The binder covers a broad face of the peptidase S24/S26A/S26B/S26C domain-containing protein from Pseudoalteromonas, a surface of strand edges, hydrophobic patches and the loops around them. Every structure and binding outcome described here is a computed prediction, and none comes from an assay.

Target sequence: MLDSNFNKADLYLDLPHGVSGLIEKNKNATFYGIASGRSMEGVGIFDGDLLMIDRSLSVEPGDVIVAVLNGQYVCKIADLKNNLLLSASDEYGPYKLKEGDEFTLEGVVSSSVRMHRGNIKDTI

Starting minibinder, 86 residues: MKILSVEKVELNGKEKVKIDIEVEAGDEKILITQLLKVGMDDEESIKKIAEEAKEVVELIKSGDKEKLAKKLEISPKLELPTINLD

The two are predicted to dock like this:
């Protein structure tokens, strides 16, 4: 109620470059998720990895980011000045952000983590 | 902490340092990949991030959902989100 004139989605929309930038006001907490898929192997991110996402950073070109795109968490290389989300695999082309997309930036990937044996996903 | 490899890579026209690190977590080893700006890859920062990763993995393995949820600032009932790479 105290922020009825300014909600989280509106805050995201007020950031530079017409897409949501980092949305969590200088938070130090790291956001975590489990990777699924293969398009980011070129940067050392594999299926089943634990991703550590730093929510305090401003996104720069070439950063690996996590965002919510149309209701799904995605991880890609940022080219937000051109409205592009890039992969780290020759098998996957860029995604062009278009009008009508719901895009909320969660943060910059600082690390990807996997167990030498087994899978973090299976342990949870 | 054991550094396994250091490699310069280019992502969207920007040079980064990709560092692969092996860390022991109990009786197991975890592999951590970090992507850092060239010139910002100091050993203390690398170790700090690696230690946080180790702590989170150890909490996951412990099965203590309340401690994990507190560390991650989430509800104990919530699962970690799946992040689509494809």
């Amino acid at each position: 109620m105290l922020d009825s004139n300014f909600n989280k989605a509106d805050l995201y929309l007020d950031l530079p470059h017409g897409v949501s930038g980092l949305i969590e006001k200088n938070k130090n907490a790291t956001f975590y998720g489990i990777a699924s898929g293969r398009s980011m192997e070129g940067v050392g991110i594999f299926d089943g990895d634990l991703l550590m996402i730093d929510r305090s950073l401003s996104v720069e070109p070439g950063d690996v980011i996590v965002a919510v795109l149309n209701g799904q968490y995605v991880c890609k290389i940022a080219d937000l000045k051109n409205n592009l989300l890039l992969s780290a695999s020759d098998e996957y082309g860029p995604y062009k952000l278009k009008e009508g997309d719901e895009f909320t930036l969660e943060g910059v990937v600082s690390s990807s983590v996997r167990m030498h044996r087994g899978n973090i996903k299976d342990t949870i | 902490m054991k550094i396994l490899s250091v490699e310069k890579v280019e992502l969207n026209g920007k040079e980064k340092v990709k560092i692969d690190i092996e860390v022991e977590a109990g009786d197991e080893k975890i592999l951590i990949t970090q992507l850092l700006k060239v010139g910002m890859d100091d050993e203390e920062s690398i170790k700090k991030i690696a230690e946080e990763a180790k702590e989170v993995v150890e909490l996951i393995k412990s099965g203590d959902k309340e401690k994990l949820a507190k560390k991650l600032e989430i509800s104990p009932k919530l699962e970690l989100p799946t992040i689509n790479l494809d």

The binder's third strand pairs with the target's backbone from Ser112 to His116, while its tail lies between the target strands carrying Ile34 and Cys75. Its first helix rests against target Tyr32, Leu50 and Met52. Each design is made from the running best, initially this starting sequence.

Q: If the running best acquires threonine in place of Leu31, which way does predicted binding move?

A: Probably nowhere. Position 31, on the binder's third strand, keeps its backbone hydrogen bond to target Arg114. Leucine leans against that arginine, whereas threonine hydrogen-bonds to target His116, and some packing is lost elsewhere. The trade appears even, and the edit is not kept.

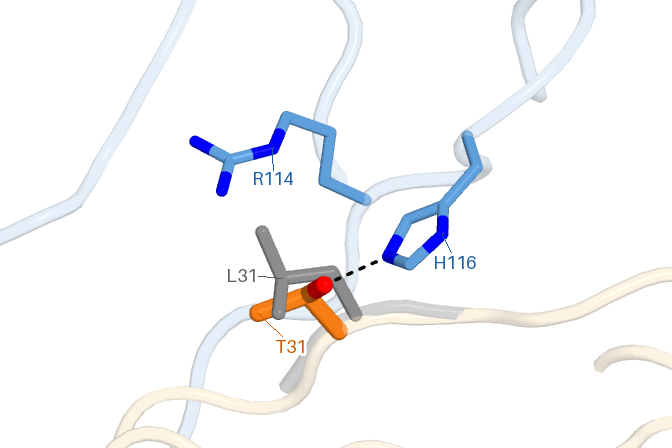
Threonine (orange) in place of binder Leu31 (gray), with target Arg114 and His116 in blue. Dashes in these pictures mark polar contacts in a single prediction; only those that persist from model to model count as bonds in the text.

Q: Does isoleucine in place of Leu31 make this a weaker binder?

A: No, predicted binding is about unchanged. Isoleucine preserves the backbone bond and touches target His116 as well as Arg114. Binder Glu22 gains a hydrogen bond to that histidine, while binder Ile60 leaves target Ile120. The running best stands.

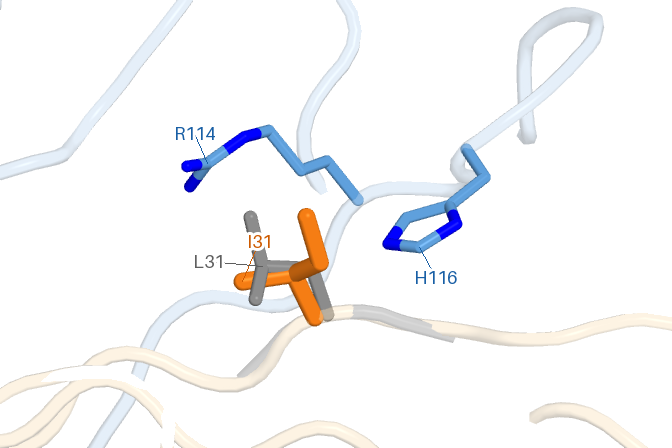
Isoleucine in place of binder Leu31, beside target Arg114 and His116.

Q: May I ask whether aspartate in place of Glu28 is bad news for binding?

A: Neither good nor bad, by prediction. Glu28, also on the third strand, only grazes target Met115, and aspartate settles against it. The negative charge survives the shortening, which may be why little changes. Glu28 stays.

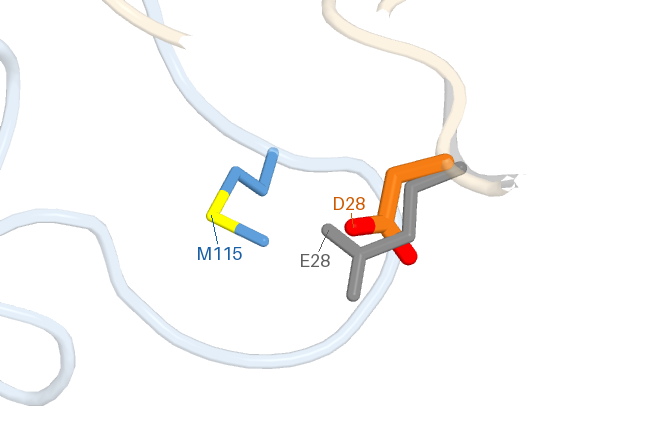
Aspartate in place of binder Glu28, beside target Met115.

Q: Assume we have valine in place of Leu31. Is binding predicted to drop?

A: No, it is predicted to stay level. Valine, a natural fit for strands, keeps the backbone bond to target Arg114 and contacts both Arg114 and His116. Backbone pairing seems to matter more here than the choice among these side chains. The edit is set aside.

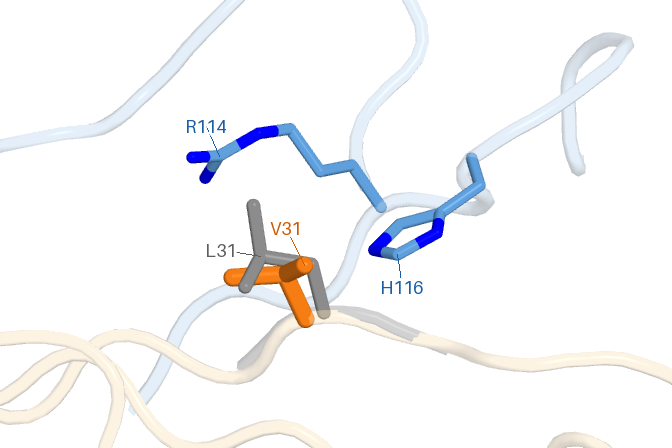
Valine in place of binder Leu31, with target Arg114 and His116.

Q: Suppose the running best takes methionine in place of Leu35. Where does binding go?

A: Most likely it stays flat in the prediction. This third-strand leucine sits against target Val43 and Val64. Methionine holds only Val43, and elsewhere binder Asn84 gains a hydrogen bond to target Gln72. A flexible hydrophobic chain appears adequate, but Leu35 remains.

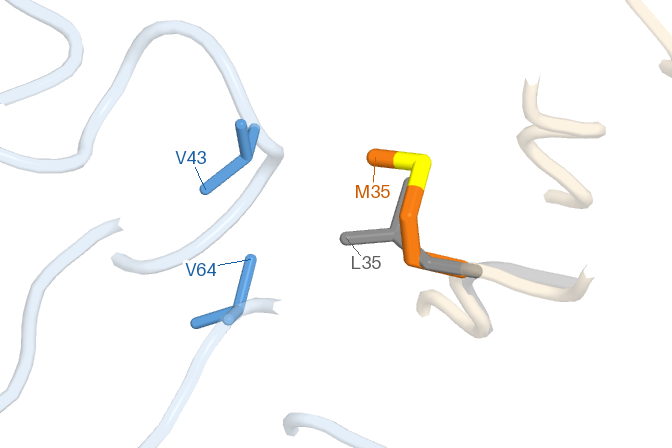
Methionine in place of binder Leu35, with target Val43 and Val64.

Q: Do glutamine in place of Leu11 and aspartate in place of Glu52 together weaken the binder?

A: Yes, predicted binding is weaker. Leu11, on the first strand, nestles against target Val43, Gly62 and Ile77, and glutamine retains only Gly62. On the first helix, aspartate keeps glutamate's hydrogen bond to target Tyr32 and its contact with Met52. Binder Lys18, Leu31 and Thr33 also lose packing. A polar amide on a hydrophobic patch is the likelier cause, though the edits are not separated. Neither is kept.

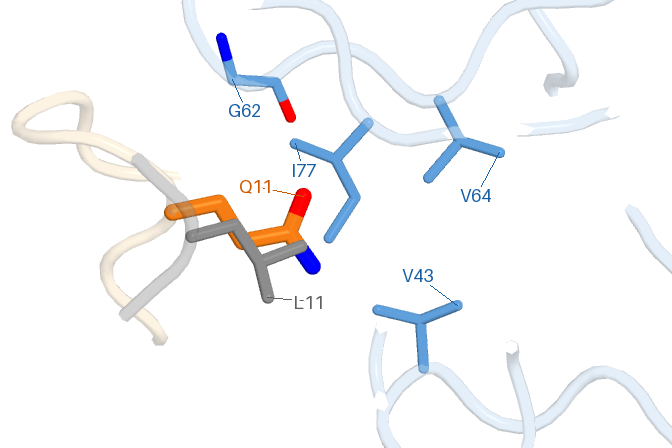
Glutamine in place of binder Leu11, with target Val43, Gly62, Val64 and Ile77.

Q: Is leucine in place of Glu28 bad news for binding?

A: Yes, the prediction is far worse. Glutamate merely brushes target Met115, yet with leucine the binder cannot be placed reliably on the target, so there are no new contacts to read. Since aspartate is tolerated, the loss of the acidic group may be responsible. Glu28 is retained.

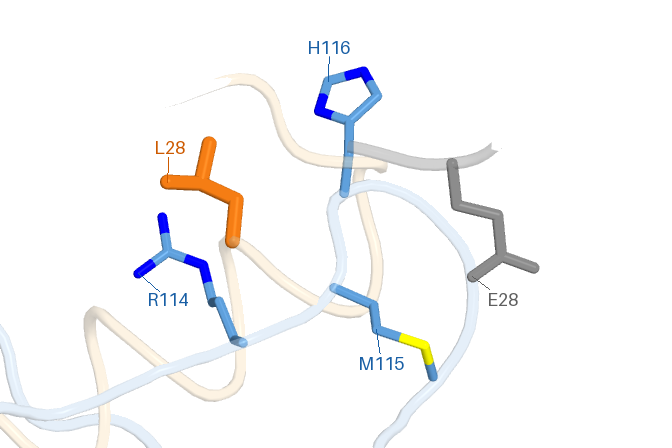
Leucine in place of binder Glu28, laid onto the earlier design's pose, with target Arg114, Met115 and His116.

Q: With aspartate in place of Asn12, is binding predicted to fall?

A: No, it is predicted to hold level. This loop asparagine hydrogen-bonds to the backbone of target Ala78. Aspartate gives up that bond and brings its charge near target Asp79, while still resting on Asp79 and Leu86. The contacts do not explain why this costs so little. Asn12 stays.

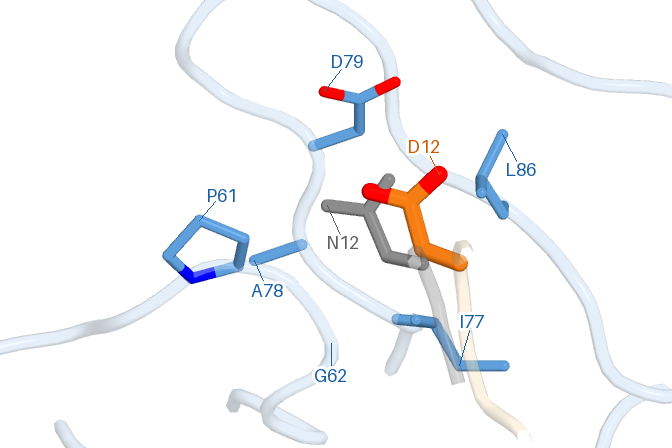
Aspartate in place of binder Asn12, with target residues including Ala78, Asp79 and Leu86.

Q: If the running best acquires phenylalanine in place of Leu85, which direction does predicted binding take?

A: Probably neither. In the binder's tail, Leu85 occupies a pocket lined by target residues including Ala35, Met40, Ile45 and Cys75. Phenylalanine keeps the same backbone bonds and also reaches target Leu51, but neighbouring binder Asp86 loses its hold on target Gly37 and Arg38. The pocket seems to accept a ring without rewarding it, and leucine remains.

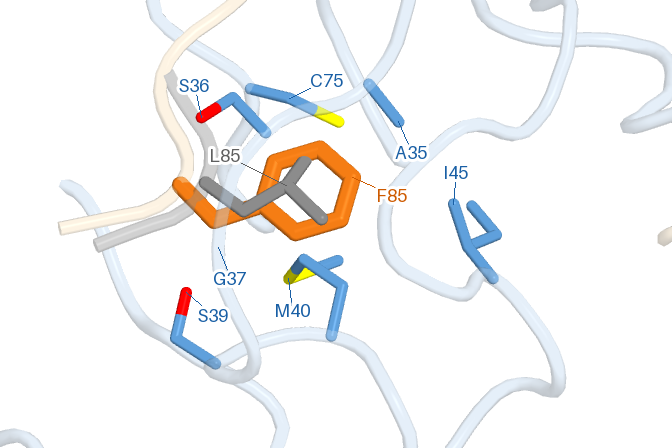
Phenylalanine in place of binder Leu85, with target residues including Ala35, Met40, Ile45 and Cys75.

Q: Does glycine in place of Glu73 make a weaker binder?

A: No, computed binding is much the same. This loop glutamate only skims target Ala29, and glycine makes no lasting contact, so there is apparently little to lose. The running best is unchanged.

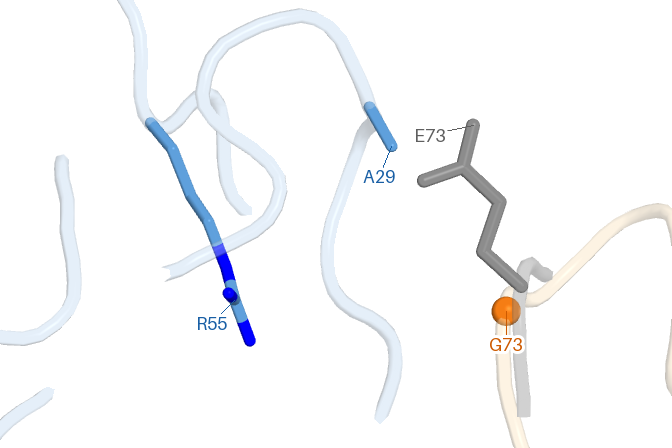
Glycine in place of binder Glu73, with target Ala29 and Arg55.

Q: Would you call asparagine in place of Glu52 bad news for binding?

A: It is predicted to be neither good nor bad. Asparagine stays against target Met52 but drops the hydrogen bond to Tyr32, which therefore looks dispensable. That also points toward position 11 as the trouble in the earlier paired edit. Glu52 stays.

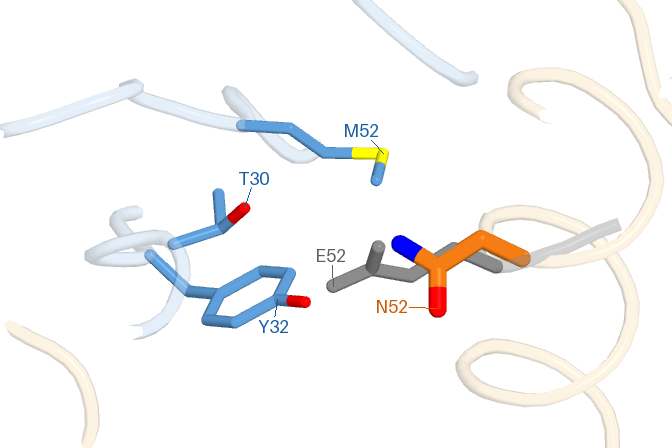
Asparagine in place of binder Glu52, with target Thr30, Tyr32 and Met52.

Q: Assume phenylalanine in place of Gln34. Is binding predicted to drop?

A: Yes, it is predicted to drop. This third-strand glutamine lightly touches target Ser110 and Ser111. The ring presses on Ser111, while binder Thr33 and Ile60 lose their packing against target Gly44 and Ile120, respectively. Those same losses accompany harmless edits, so they are a poor explanation; the bulky ring may simply fit badly here. The edit is dropped.

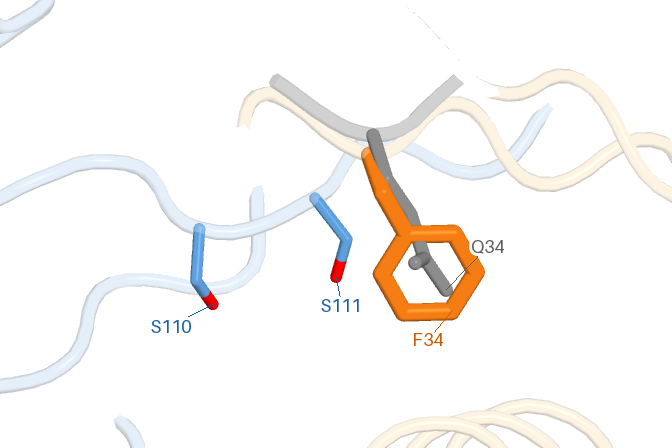
Phenylalanine in place of binder Gln34, with target Ser110 and Ser111.

Q: Give the running best threonine in place of Leu31 and methionine in place of Ile74. Which way does predicted binding move?

A: Upward, most likely. Threonine again exchanges packing on target Arg114 for a hydrogen bond to His116. Loop position 74 has no consistent target contact before or after. Elsewhere, binder Glu28 now bonds to the backbone of target His116 and lies against Arg117, and binder Val57 meets target Met115, while binder Lys29, Ile30 and Ile60 give up contacts. Threonine alone is neutral, so methionine presumably helps indirectly, by itself or in combination. Both edits enter the new running best.

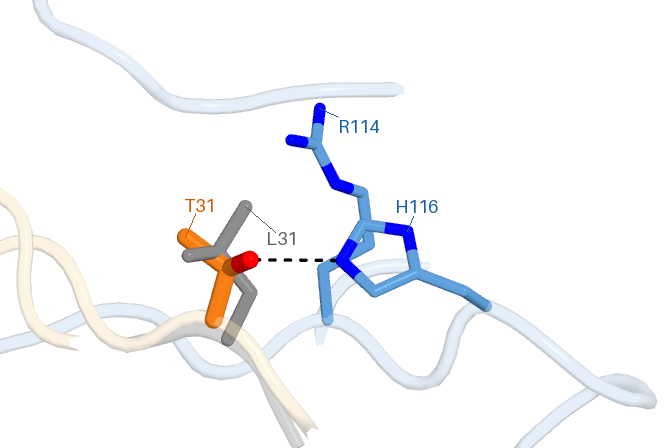
Threonine in place of binder Leu31, with target Arg114 and His116.

Q: Does serine in place of Thr82 weaken this binder?

A: No, predicted binding is about unchanged. On the fourth strand, either residue makes only glancing contact with target Ile34, Ser36 and Tyr73, and serine loses a faint touch on Lys121. Threonine's methyl group seems to add little, and the edit is not adopted.

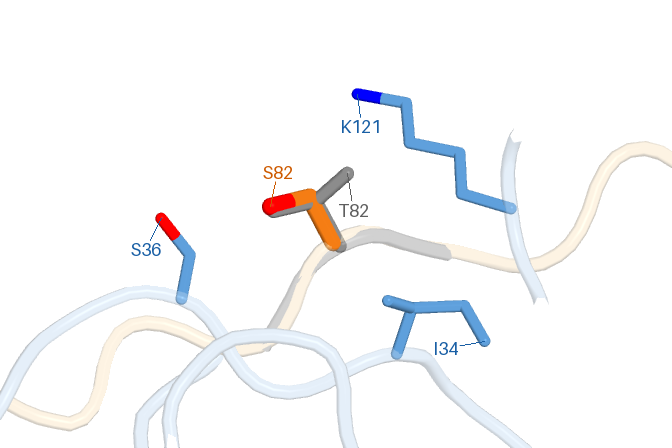
Serine in place of binder Thr82, with target Ile34, Ser36 and Lys121.

Q: May I ask whether tryptophan in place of Ala53 is bad news for binding?

A: No, the prediction is good news. In the running best, this first-helix alanine scarcely reaches target Met52 and Val113. Tryptophan spreads across target Tyr32, Leu50, Leu51, Met52, Ser111, Ser112 and Val113, and hydrogen-bonds to Ser111. Binder Lys29 also regains its backbone bond to target His116. The large ring plausibly fills a mostly hydrophobic hollow that alanine leaves empty. This design becomes the running best.

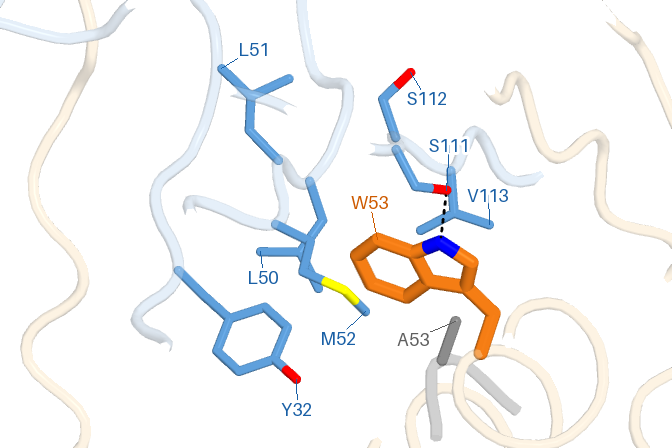
Tryptophan in place of binder Ala53, with target residues including Tyr32, Leu50, Met52, Ser111 and Val113.

Q: Assume arginine in place of Glu28. Is binding predicted to drop?

A: Yes, it is predicted to drop steeply. By now Glu28 rests on target Met115 and hydrogen-bonds to the backbone of His116 and Arg117. Arginine loses those bonds and hardly meets Met115. A carboxylate can accept hydrogen bonds from backbone amides, which neither an arginine nor a leucine side chain can do, and a positive charge may also be unwelcome near target Arg117. Glu28 is kept.

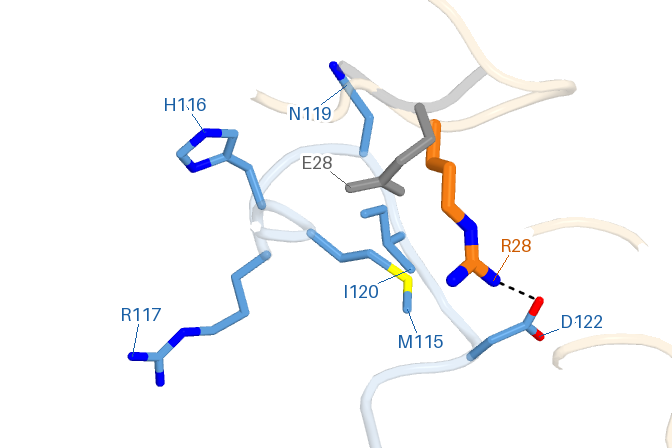
Arginine in place of binder Glu28, with target residues including Met115, His116 and Arg117.

The best design overall carries threonine in place of Leu31, tryptophan in place of Ala53 and methionine in place of Ile74. It is predicted to bind far better than the starting design, and its interface is modelled with confidence.

Final sequence: MKILSVEKVELNGKEKVKIDIEVEAGDEKITITQLLKVGMDDEESIKKIAEEWKEVVELIKSGDKEKLAKKLEMSPKLELPTINLD

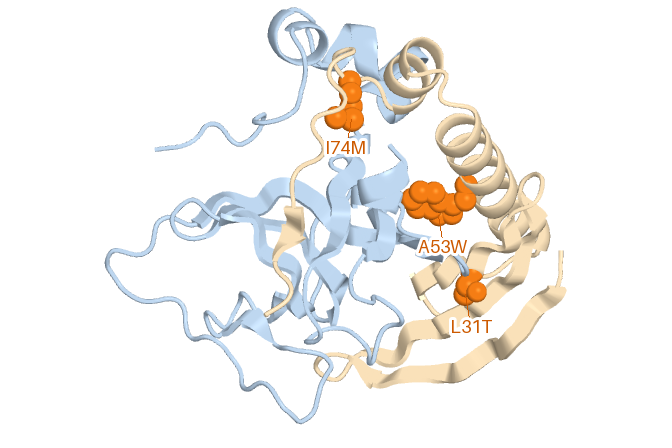
The whole final complex, with the target pale blue, the binder pale orange and the side chains that differ from the start as orange spheres.

What, then, does this target want? The predictions favor a binder that pairs with its strand edges, through the third strand along target Ser110 to His116 and through the tail along target Ile34, Ser36, Tyr73 and Cys75. Hydrophobic side chains fill in around that pairing: binder Leu11 and Leu35 by target Val43, Ile83 and Leu85 in the tail, and a large aromatic at position 53 facing target Leu50, Met52 and Val113. Position 28 favors an acid, with glutamate bonding to the target's backbone in the best design. Thr31 and Met74 are favored together, though the contacts leave the reason unclear.

The predictions tolerate the single edits tried at binder positions 12, 31, 35, 52, 73, 82 and 85 without rewarding them. They argue strongly against leucine or arginine at 28, against phenylalanine at 34 and, less certainly, against a polar residue at 11.